Biochemist: The target is a PIN domain-containing protein from Sphingomonas. The site spans helices and loops near its N-terminus, a later helix and the C-terminal tip, and the binder is an antibody Fv.

Target: MRQVVDASVVLAFLLNEPGGDILVRDEGPFLLSTVTLAEILTKVIERELSADDVTLVLRRLPIQYIDHDRDDARRAADLRPLTIALGRSLGDRICLALAQRFDIPVLTADHAWAQLDIGIDVRLIR

Starting binder: VH: QITLKESGPTLVKPTQTLTLTCTFSGFSLFDGNGIISWIRQPPGKALEWLASISSLDVKNYNPSLKSRLTVTKDTSKNQVVLTMTNMDPVDTATYYCAREYFYTFDYWGQGTLVTVSS VL: DIQMTQSPSSLSTSVGDRVTITCRASQDIGKWLAWYQQKPGKAPKLLIYDATTLQSGVASRFSGSGSGTDFTFTISSLQPEDVATYFCQQYDKWPLTFGQGTKLEIK

Co-folded model of the target and the binder:
């Protein structure tokens, strides 16, 4: 079943945190925005981990990378009024926009996402 | 076939440093962010988790023992090494290495008994 | 540290009997509990994870139940090859901790 994953899900897997095991227990595919990938690799670098090694690990997962295009940028912008009360970042909105584009669920470790009433199926990993 | 095997001394004197090596085969640490853990079992007592290390060099230690433990890896040799300083007779135990899969241990080595005595 | 208390410490029963072993956590651990089987002289074997989920390749006579602080491991019909020590493990909080085990024997 296709599902979008946010940075928190991938980071949970990479850092051996609870719930990250869905990336290996589920057949996928997991859709990941290339902007979300940049966020993940930035966090990896900030922790002084090897981005090259992380890239190798991620290649073995059922991840499908989706480039962020101009229509996605508009979707992310249009989500601002619907998410402003919960303080969702641009990165969060880009991930939600991808789920909206493909009409599929989004997985997250962030419980605040479950409070969004925006017509997107948000699922928590743990 | 996935296998793990512990190697190192079976007798250590008090205050000495124990070094154990886990040699594994049948999987790569890069498969699914592979993790090797060390677990010990004193005679007649419960298992005690010691440390883990991932392919990404993410390391975790039991807080009660953290000052005495170091875990390292050599990916080219399929080896993980545990070092435990200042050994004491209460550290006498069977030491296992195991593959950790999201905090559970699905494949274990046979274990090696380490006795700490004068 | 979260303490895991198992009962009974040993159990002797007959082939074909239902076996029940309990594990109690010193605090709420949700569903984050595993069960292992260890035969004499052998390494432990993972049977159940997430309190209720059978590990791949494990016989269906093994089952687990519970959440929070009280967990139960069941063998629906004891087989001769099930003679072993069984122990639980929590993985909700650091450090990971284990029960002391239940030794299962056949009368």
């Amino acid at each position: 079943m296709r599902q979008v994953v946010d940075a928190s899900v991938v980071l949970a897997f990479l850092l051996n945190e609870p719930g990250g095991d869905i990336l290996v227990r589920d057949e996928g595919p997991f859709l990941l925005s290339t902007v979300t990938l940049a966020e993940i690799l930035t966090k990896v670098i900030e922790r002084e981990l090897s981005a090259d090694d992380v890239t190798l690990v991620l290649r073995r997962l059922p991840i499908q990378y989706i480039d962020h295009d101009r229509d996605d940028a508009r979707r992310a912008a249009d989500l601002r009024p619907l998410t402003i009360a919960l303080g969702r970042s641009l990165g969060d909105r880009i991930c939600l926009a991808l789920a909206q584009r493909f009409d599929i669920p989004v997985l997250t470790a962030d419980h605040a996402w479950a409070q969004l009433d925006i017509g997107i199926d948000v699922r928590l990993i743990r | 076939q996935i296998t793990l095997k512990e190697s190192g001394p079976t007798l250590v004197k008090p205050t000495q440093t124990l070094t154990l090596t886990c040699t594994f085969s049948g999987f790569s640490l890069f498969d699914g962010n592979g993790i090797i853990s060390w677990i010990r079992q004193p005679p007649g007592k419960a298992l005690e988790w010691l440390a883990s290390i991932s392919s990404l060099d993410v390391k975790n230690y039991n807080p009660s023992l953290k000052s005495r433990l170091t875990v390292t890896k050599d990916t080219s040799k399929n080896q993980v090494v545990l070092t435990m300083t200042n050994m004491d007779p209460v550290d006498t135990a069977t030491y296992y290495c195991a593959r950790e899969y999201f905090y559970t241990f699905d494949y274990w080595g046979q274990g090696t008994l380490v006795t700490v005595s004068s | 540290d979260i303490q895991m208390t198992q009962s009974p410490s040993s159990l002797s029963t007959s082939v074909g009997d239902r076996v029940t072993i309990t594990c109690r956590a010193s605090q709420d651990i949700g569903k984050w509990l595993a069960w292992y089987q260890q035969k004499p002289g052998k390494a432990p074997k993972l049977l159940i994870y997430d309190a209720t989920t059978l590990q791949s390749g494990v016989a269906s006579r093994f089952s687990g139940s519970g959440s929070g602080t009280d967990f139960t491991f069941t063998i629906s019909s004891l087989q001769p090859e099930d003679v072993a020590t069984y122990f639980c493990q929590q993985y909700d909080k650091w450090p990971l901790t284990f029960g002391q085990g239940t030794k299962l024997e056949i009368k």

Structural biologist: All structures and binding outcomes here are computed predictions, not measurements. Binder residues carry HC or LC for heavy or light chain, numbered sequentially along each; unprefixed residues are the target's. Each variant is compared with the parent, the best design so far.

Biochemist: Would you expect HC L56F to loosen the binder's hold?

Structural biologist: Yes, the predicted hold loosens sharply. In CDR-H2, HC L56 nestles against target L14, D53, V54 and V57. Phenylalanine yields no reliable pose, perhaps because its ring is too bulky there.

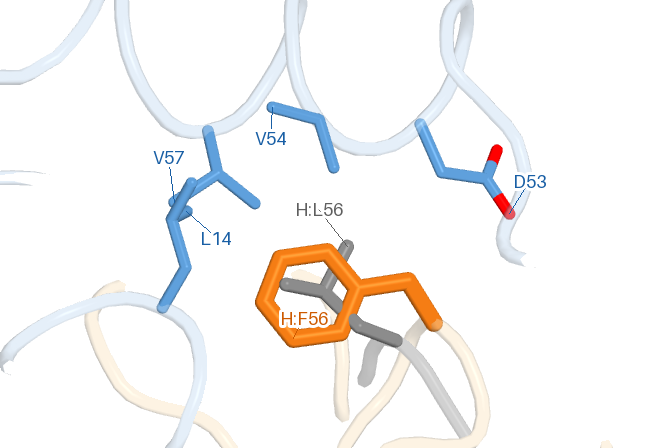
HC L56F by target L14, D53, V54 and V57, with the old side chain gray, the new orange and the target's residues blue. Throughout, dashed lines are the polar contacts of just the one model drawn; a bond that most other predictions lack is treated as absent in the text.

Biochemist: Would HC L56V count as affinity-maturing?

Structural biologist: No, predicted affinity stays about flat, so the parent stands. Valine keeps D53 and V54 but falls short of L14 and V57. A smaller aliphatic side chain seems tolerated.

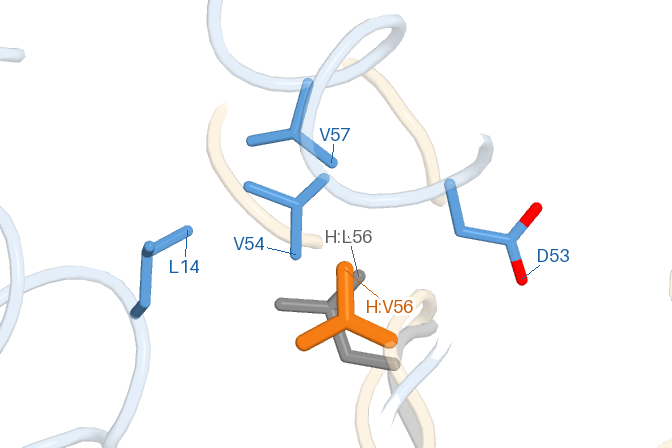
HC L56V by target L14, D53, V54 and V57.

Biochemist: True or false: LC W32Q/Y91D weakens binding.

Structural biologist: True, modelled binding is weaker. LC W32 in CDR-L1 lies against R126, which LC Y91 in CDR-L3 grazes. The variant cannot be placed confidently; losing aromatic surface may hurt, but neither substitution is isolated.

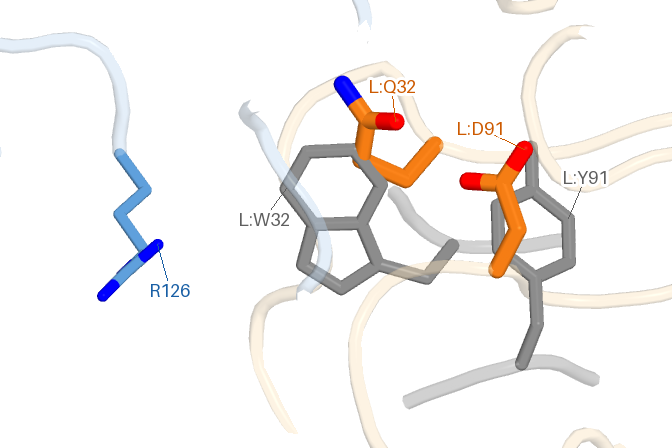
LC W32Q/Y91D by target R126.

Biochemist: Should HC G32F/L56I loosen the hold?

Structural biologist: No, the computed hold tightens, making this the parent. In CDR-H1, HC G32 only brushes F13 and V24, whereas phenylalanine rests on V24. HC I56 keeps leucine's partners. Added hydrophobic contact could explain the gain, though either substitution may contribute.

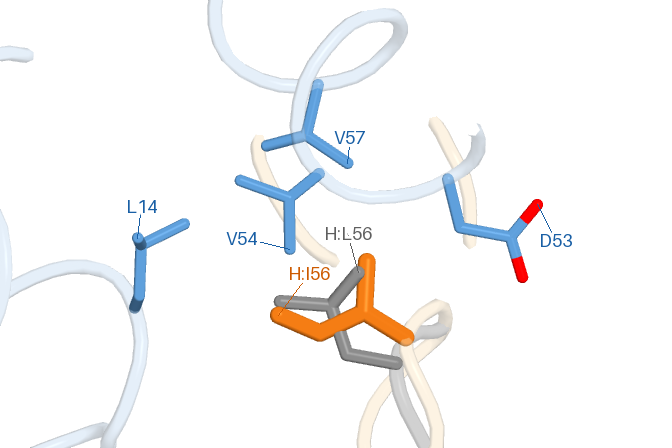
HC L56I by target L14, D53, V54 and V57.

Biochemist: Does HC N33E/I35N mature affinity?

Structural biologist: No, it erodes predicted affinity severely. In the parent's CDR-H1, HC N33 touches F13 and V57 and hydrogen-bonds to N16, where HC I35 also packs. No dependable pose emerges, possibly because a charge sits poorly beside those hydrophobic residues.

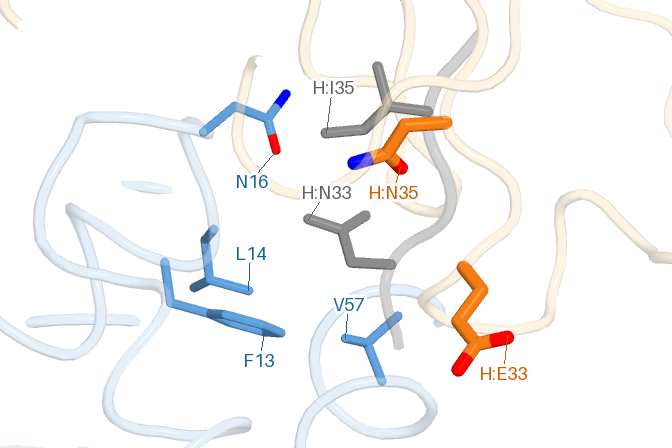
HC N33E/I35N overlaid on the parent's pose, by target F13, L14, N16 and V57.

Biochemist: True or false: HC S55V makes a weaker binder.

Structural biologist: False, it is predicted to be stronger, and it is carried forward. This CDR-H2 serine skims V57, and valine skims D53 too. HC F30 gains D53, while HC V58 loses L49 and HC Y103 loses packing on E17 and P18. These contacts don't clearly explain the gain.

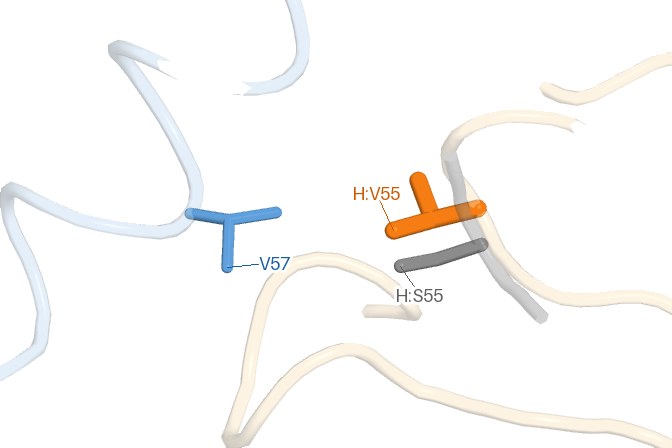
HC S55V by target V57.

Biochemist: Would you expect HC G34P/I35M to loosen the grip?

Structural biologist: No, the modelled grip tightens, and both are kept. HC G34 has no steady contact, proline grazes N16, and methionine retains isoleucine's packing there. Nearby, HC F32 gains L61, and HC N33 gains V57 and a backbone hydrogen bond to N16. Proline may steady CDR-H1, but its effect is inseparable from methionine's.

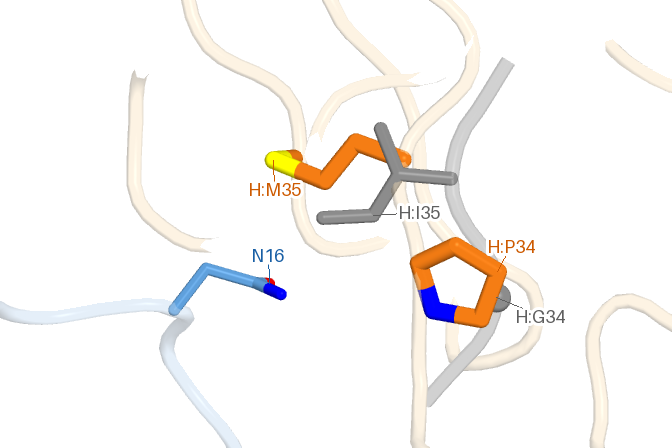
HC G34P/I35M by target N16.

Biochemist: Would HC F32G/Y101F be considered affinity-maturing?

Structural biologist: Yes, predicted affinity matures, giving a new parent. Glycine gives up packing on V24 and L61. In CDR-H3, however, HC Y101 has no stable partner, while phenylalanine lies against D21, V24 and R25. HC F102 also gains E17, and LC Y91 gains P18. Dropping the hydroxyl may let the ring settle, or glycine may make room for it.

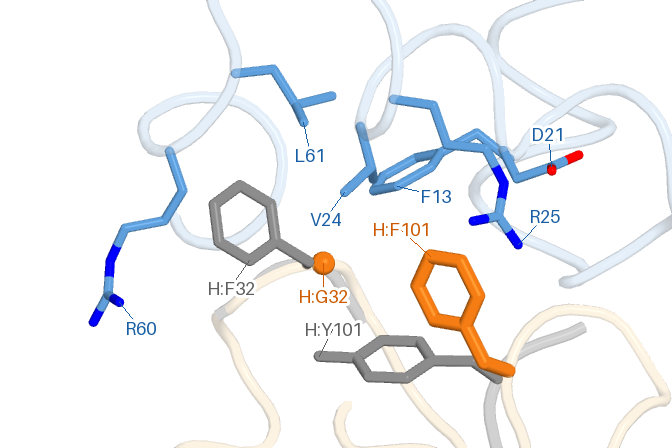
HC F32G/Y101F by target F13, D21, V24, R25, R60 and L61.

Biochemist: True or false: HC V58F/Y103D weakens binding.

Structural biologist: True, computed binding weakens. Either residue at HC 58, in CDR-H2, contacts L15. In CDR-H3, aspartate trades tyrosine's packing on N16, E17 and P18 for a hydrogen bond to N16. Other hydrogen bonds form, but HC F101 loses R25 and HC F102 loses E17. Negative charge near E17 might be responsible, as might the larger HC F58.

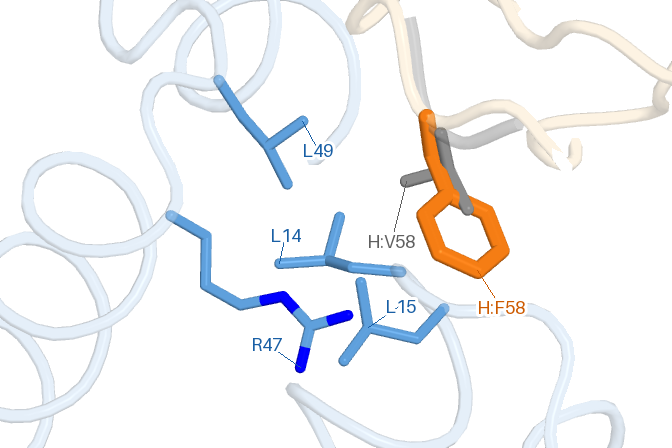
HC V58F by target L14, L15, R47 and L49.

Biochemist: Would HC N33V loosen the hold?

Structural biologist: Yes, the predicted hold loosens greatly. Valine still packs against F13 and V57, but loses asparagine's hydrogen bonds to the F13 and L14 backbone, along with a backbone bond to N16. Its side chain has no polar group, so the amide's bonds appear to anchor this loop.

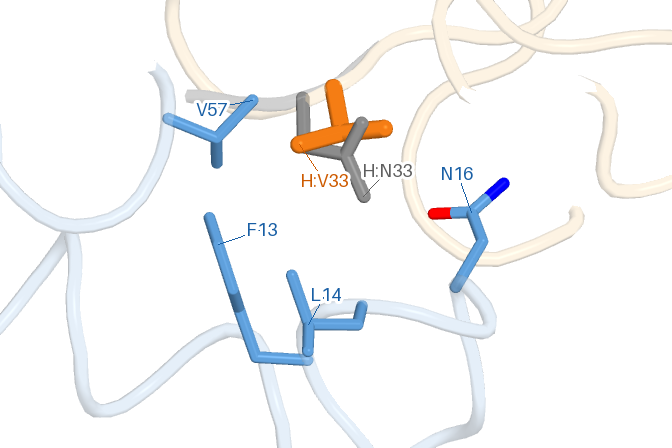
HC N33V by target F13, L14, N16 and V57.

Biochemist: Is HC D31W/G32I an affinity-maturing change?

Structural biologist: No, modelled affinity drops steeply. In the parent, HC D31 forms a salt bridge with R60 and HC G32 brushes F13 and V24. The variant has no trustworthy pose; two bulky residues together may crowd CDR-H1.

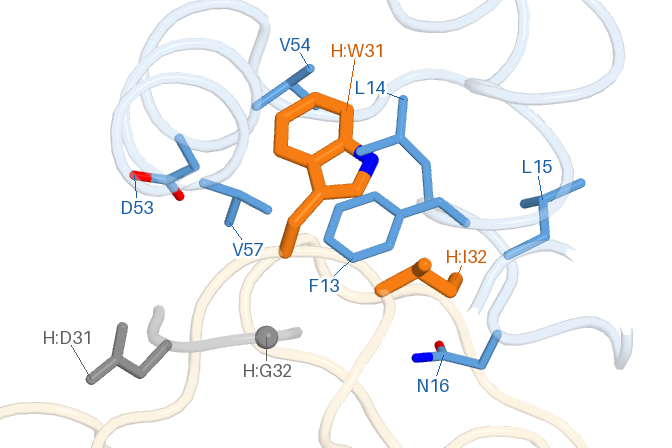
HC D31W/G32I overlaid on the parent's pose, by target F13 through N16, D53, V54 and V57.

Biochemist: True or false: HC G32N/Y103A makes a weaker binder.

Structural biologist: False, predicted binding strengthens, and this becomes the parent. Asparagine packs against V24, while alanine gives up tyrosine's contacts and merely grazes N16. HC F102 loses E17 but gains a backbone hydrogen bond to N16, and LC W94 reaches P18. Removing the ring may let neighbours approach, though the asparagine could matter as much.

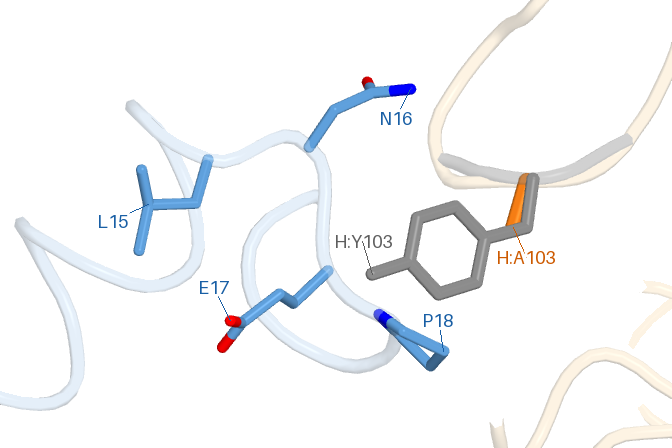
HC Y103A by target L15, N16, E17 and P18.

Biochemist: Do you expect HC F102I/A103E to loosen the grip?

Structural biologist: Yes, the computed grip is far looser. HC F102 spans F13, N16, G20 and D21, whereas isoleucine reaches only D21. Glutamate hardly engages N16 or P18, and HC F101 loses D21 and R25. Both the missing ring and an acid near acidic target residues are plausible causes.

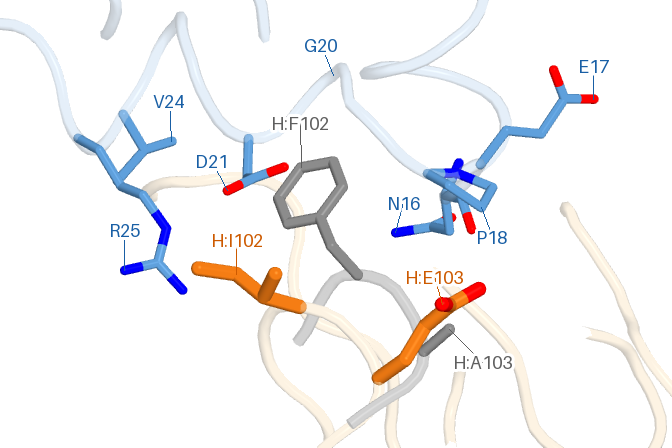
HC F102I/A103E by target N16, E17, P18, G20, D21, V24 and R25.

Biochemist: Would HC I56N/LC Y91A mature affinity?

Structural biologist: No, it erodes predicted affinity heavily. HC I56 sits against L14, D53 and V54, and LC Y91 against P18. No convincing pose remains, probably because both chains give up nonpolar packing.

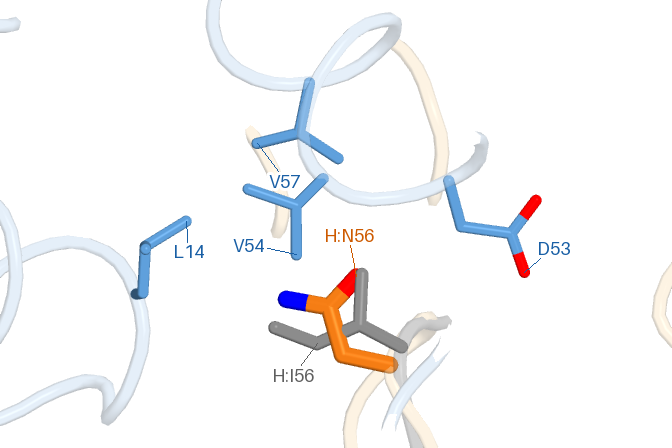
HC I56N overlaid on the parent's pose, by target L14, D53, V54 and V57.

Biochemist: True or false: HC D31I weakens binding.

Structural biologist: False; modelled binding barely shifts, and the parent stays. Isoleucine loses the salt bridge but still leans on R60, while LC D92 gains a salt bridge and a backbone hydrogen bond with R126. Either the R60 bridge is dispensable or those gains offset it.

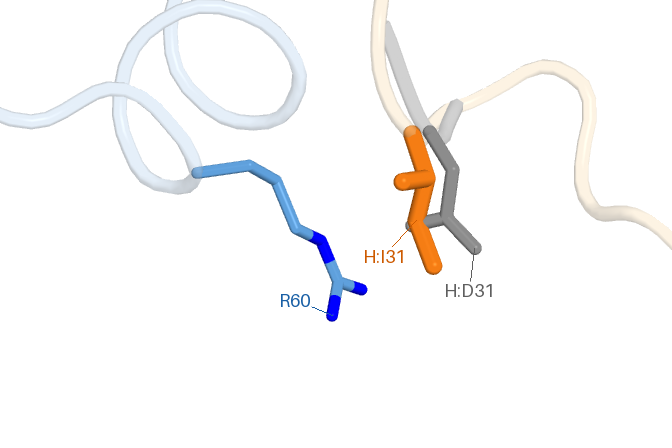
HC D31I by target R60.

Biochemist: Would you expect HC F30R/I56W to loosen the hold?

Structural biologist: Yes, the predicted hold loosens drastically. HC F30 in CDR-H1 covers target D53, L56 and V57, on the helix that HC I56 also meets. The variant's placement is uncertain. Oversized tryptophan would echo phenylalanine at HC 56, but arginine may share the blame.

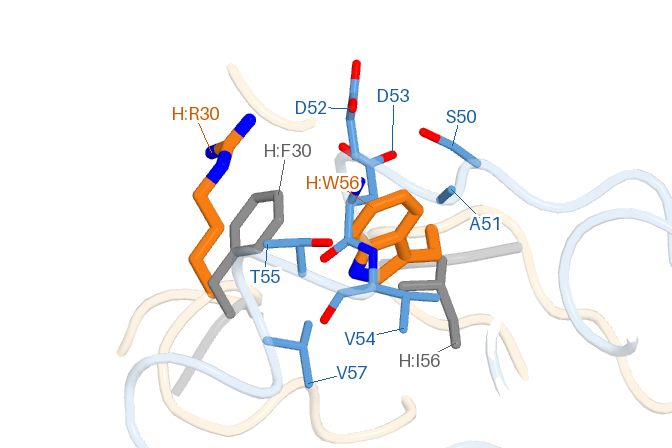
HC F30R/I56W overlaid on the parent's pose, by target S50 through T55 and V57.

Biochemist: Would HC F101L/LC W94N count as affinity-maturing?

Structural biologist: No, computed affinity declines. HC F101 covers D21, V24 and R25, and LC W94 in CDR-L3 covers P18; neither replacement holds a steady contact. HC F102 also loses N16, and LC Y91 loses P18. The smaller side chains may lack the necessary reach.

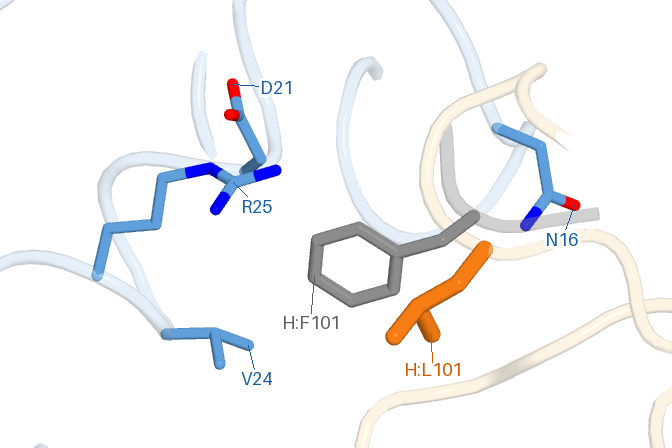
HC F101L by target N16, D21, V24 and R25.

Biochemist: Which design comes out best overall?

Structural biologist: The one carrying HC G32N/G34P/I35M/S55V/L56I/Y101F/Y103A, with the light chain unchanged. It is predicted to bind far better than the start, with a confidently modelled interface.

Its sequence: VH: QITLKESGPTLVKPTQTLTLTCTFSGFSLFDNNPMISWIRQPPGKALEWLASISVIDVKNYNPSLKSRLTVTKDTSKNQVVLTMTNMDPVDTATYYCAREFFATFDYWGQGTLVTVSS VL: DIQMTQSPSSLSTSVGDRVTITCRASQDIGKWLAWYQQKPGKAPKLLIYDATTLQSGVASRFSGSGSGTDFTFTISSLQPEDVATYFCQQYDKWPLTFGQGTKLEIK

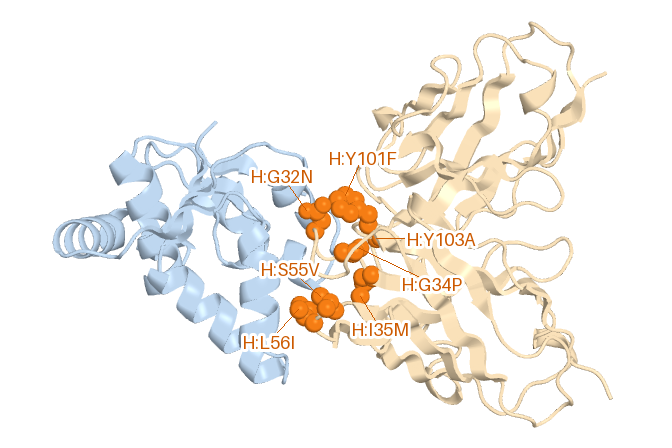
The whole final complex, with the target pale blue, the binder pale orange and side chains that differ from the start as orange spheres.

Biochemist: What does this target want from a binder?

Structural biologist: The predictions favor a polar anchor surrounded by well-fitted hydrophobic packing. Single substitutions give the clearest evidence: asparagine at HC 33 to bond with the F13 and L14 backbone, a branched aliphatic residue at HC 56 against D53 and V54, and valine over serine at HC 55.

Paired substitutions suggest, less directly, keeping aromatic rings: HC F101 and HC F102 around D21, HC F30 on the helix bearing V57, and LC W32, LC Y91 and LC W94 around P18. The favored design also pairs HC P34 with HC M35 beside N16, and HC N32 with a small HC A103. HC 31 accepts aspartate or isoleucine against R60.

The predictions argue against large rings at HC 56 and against losing the HC N33 amide. More tentatively, they disfavor a polar residue at HC 56, acids at HC 103, and paired bulk at HC 31 and HC 32.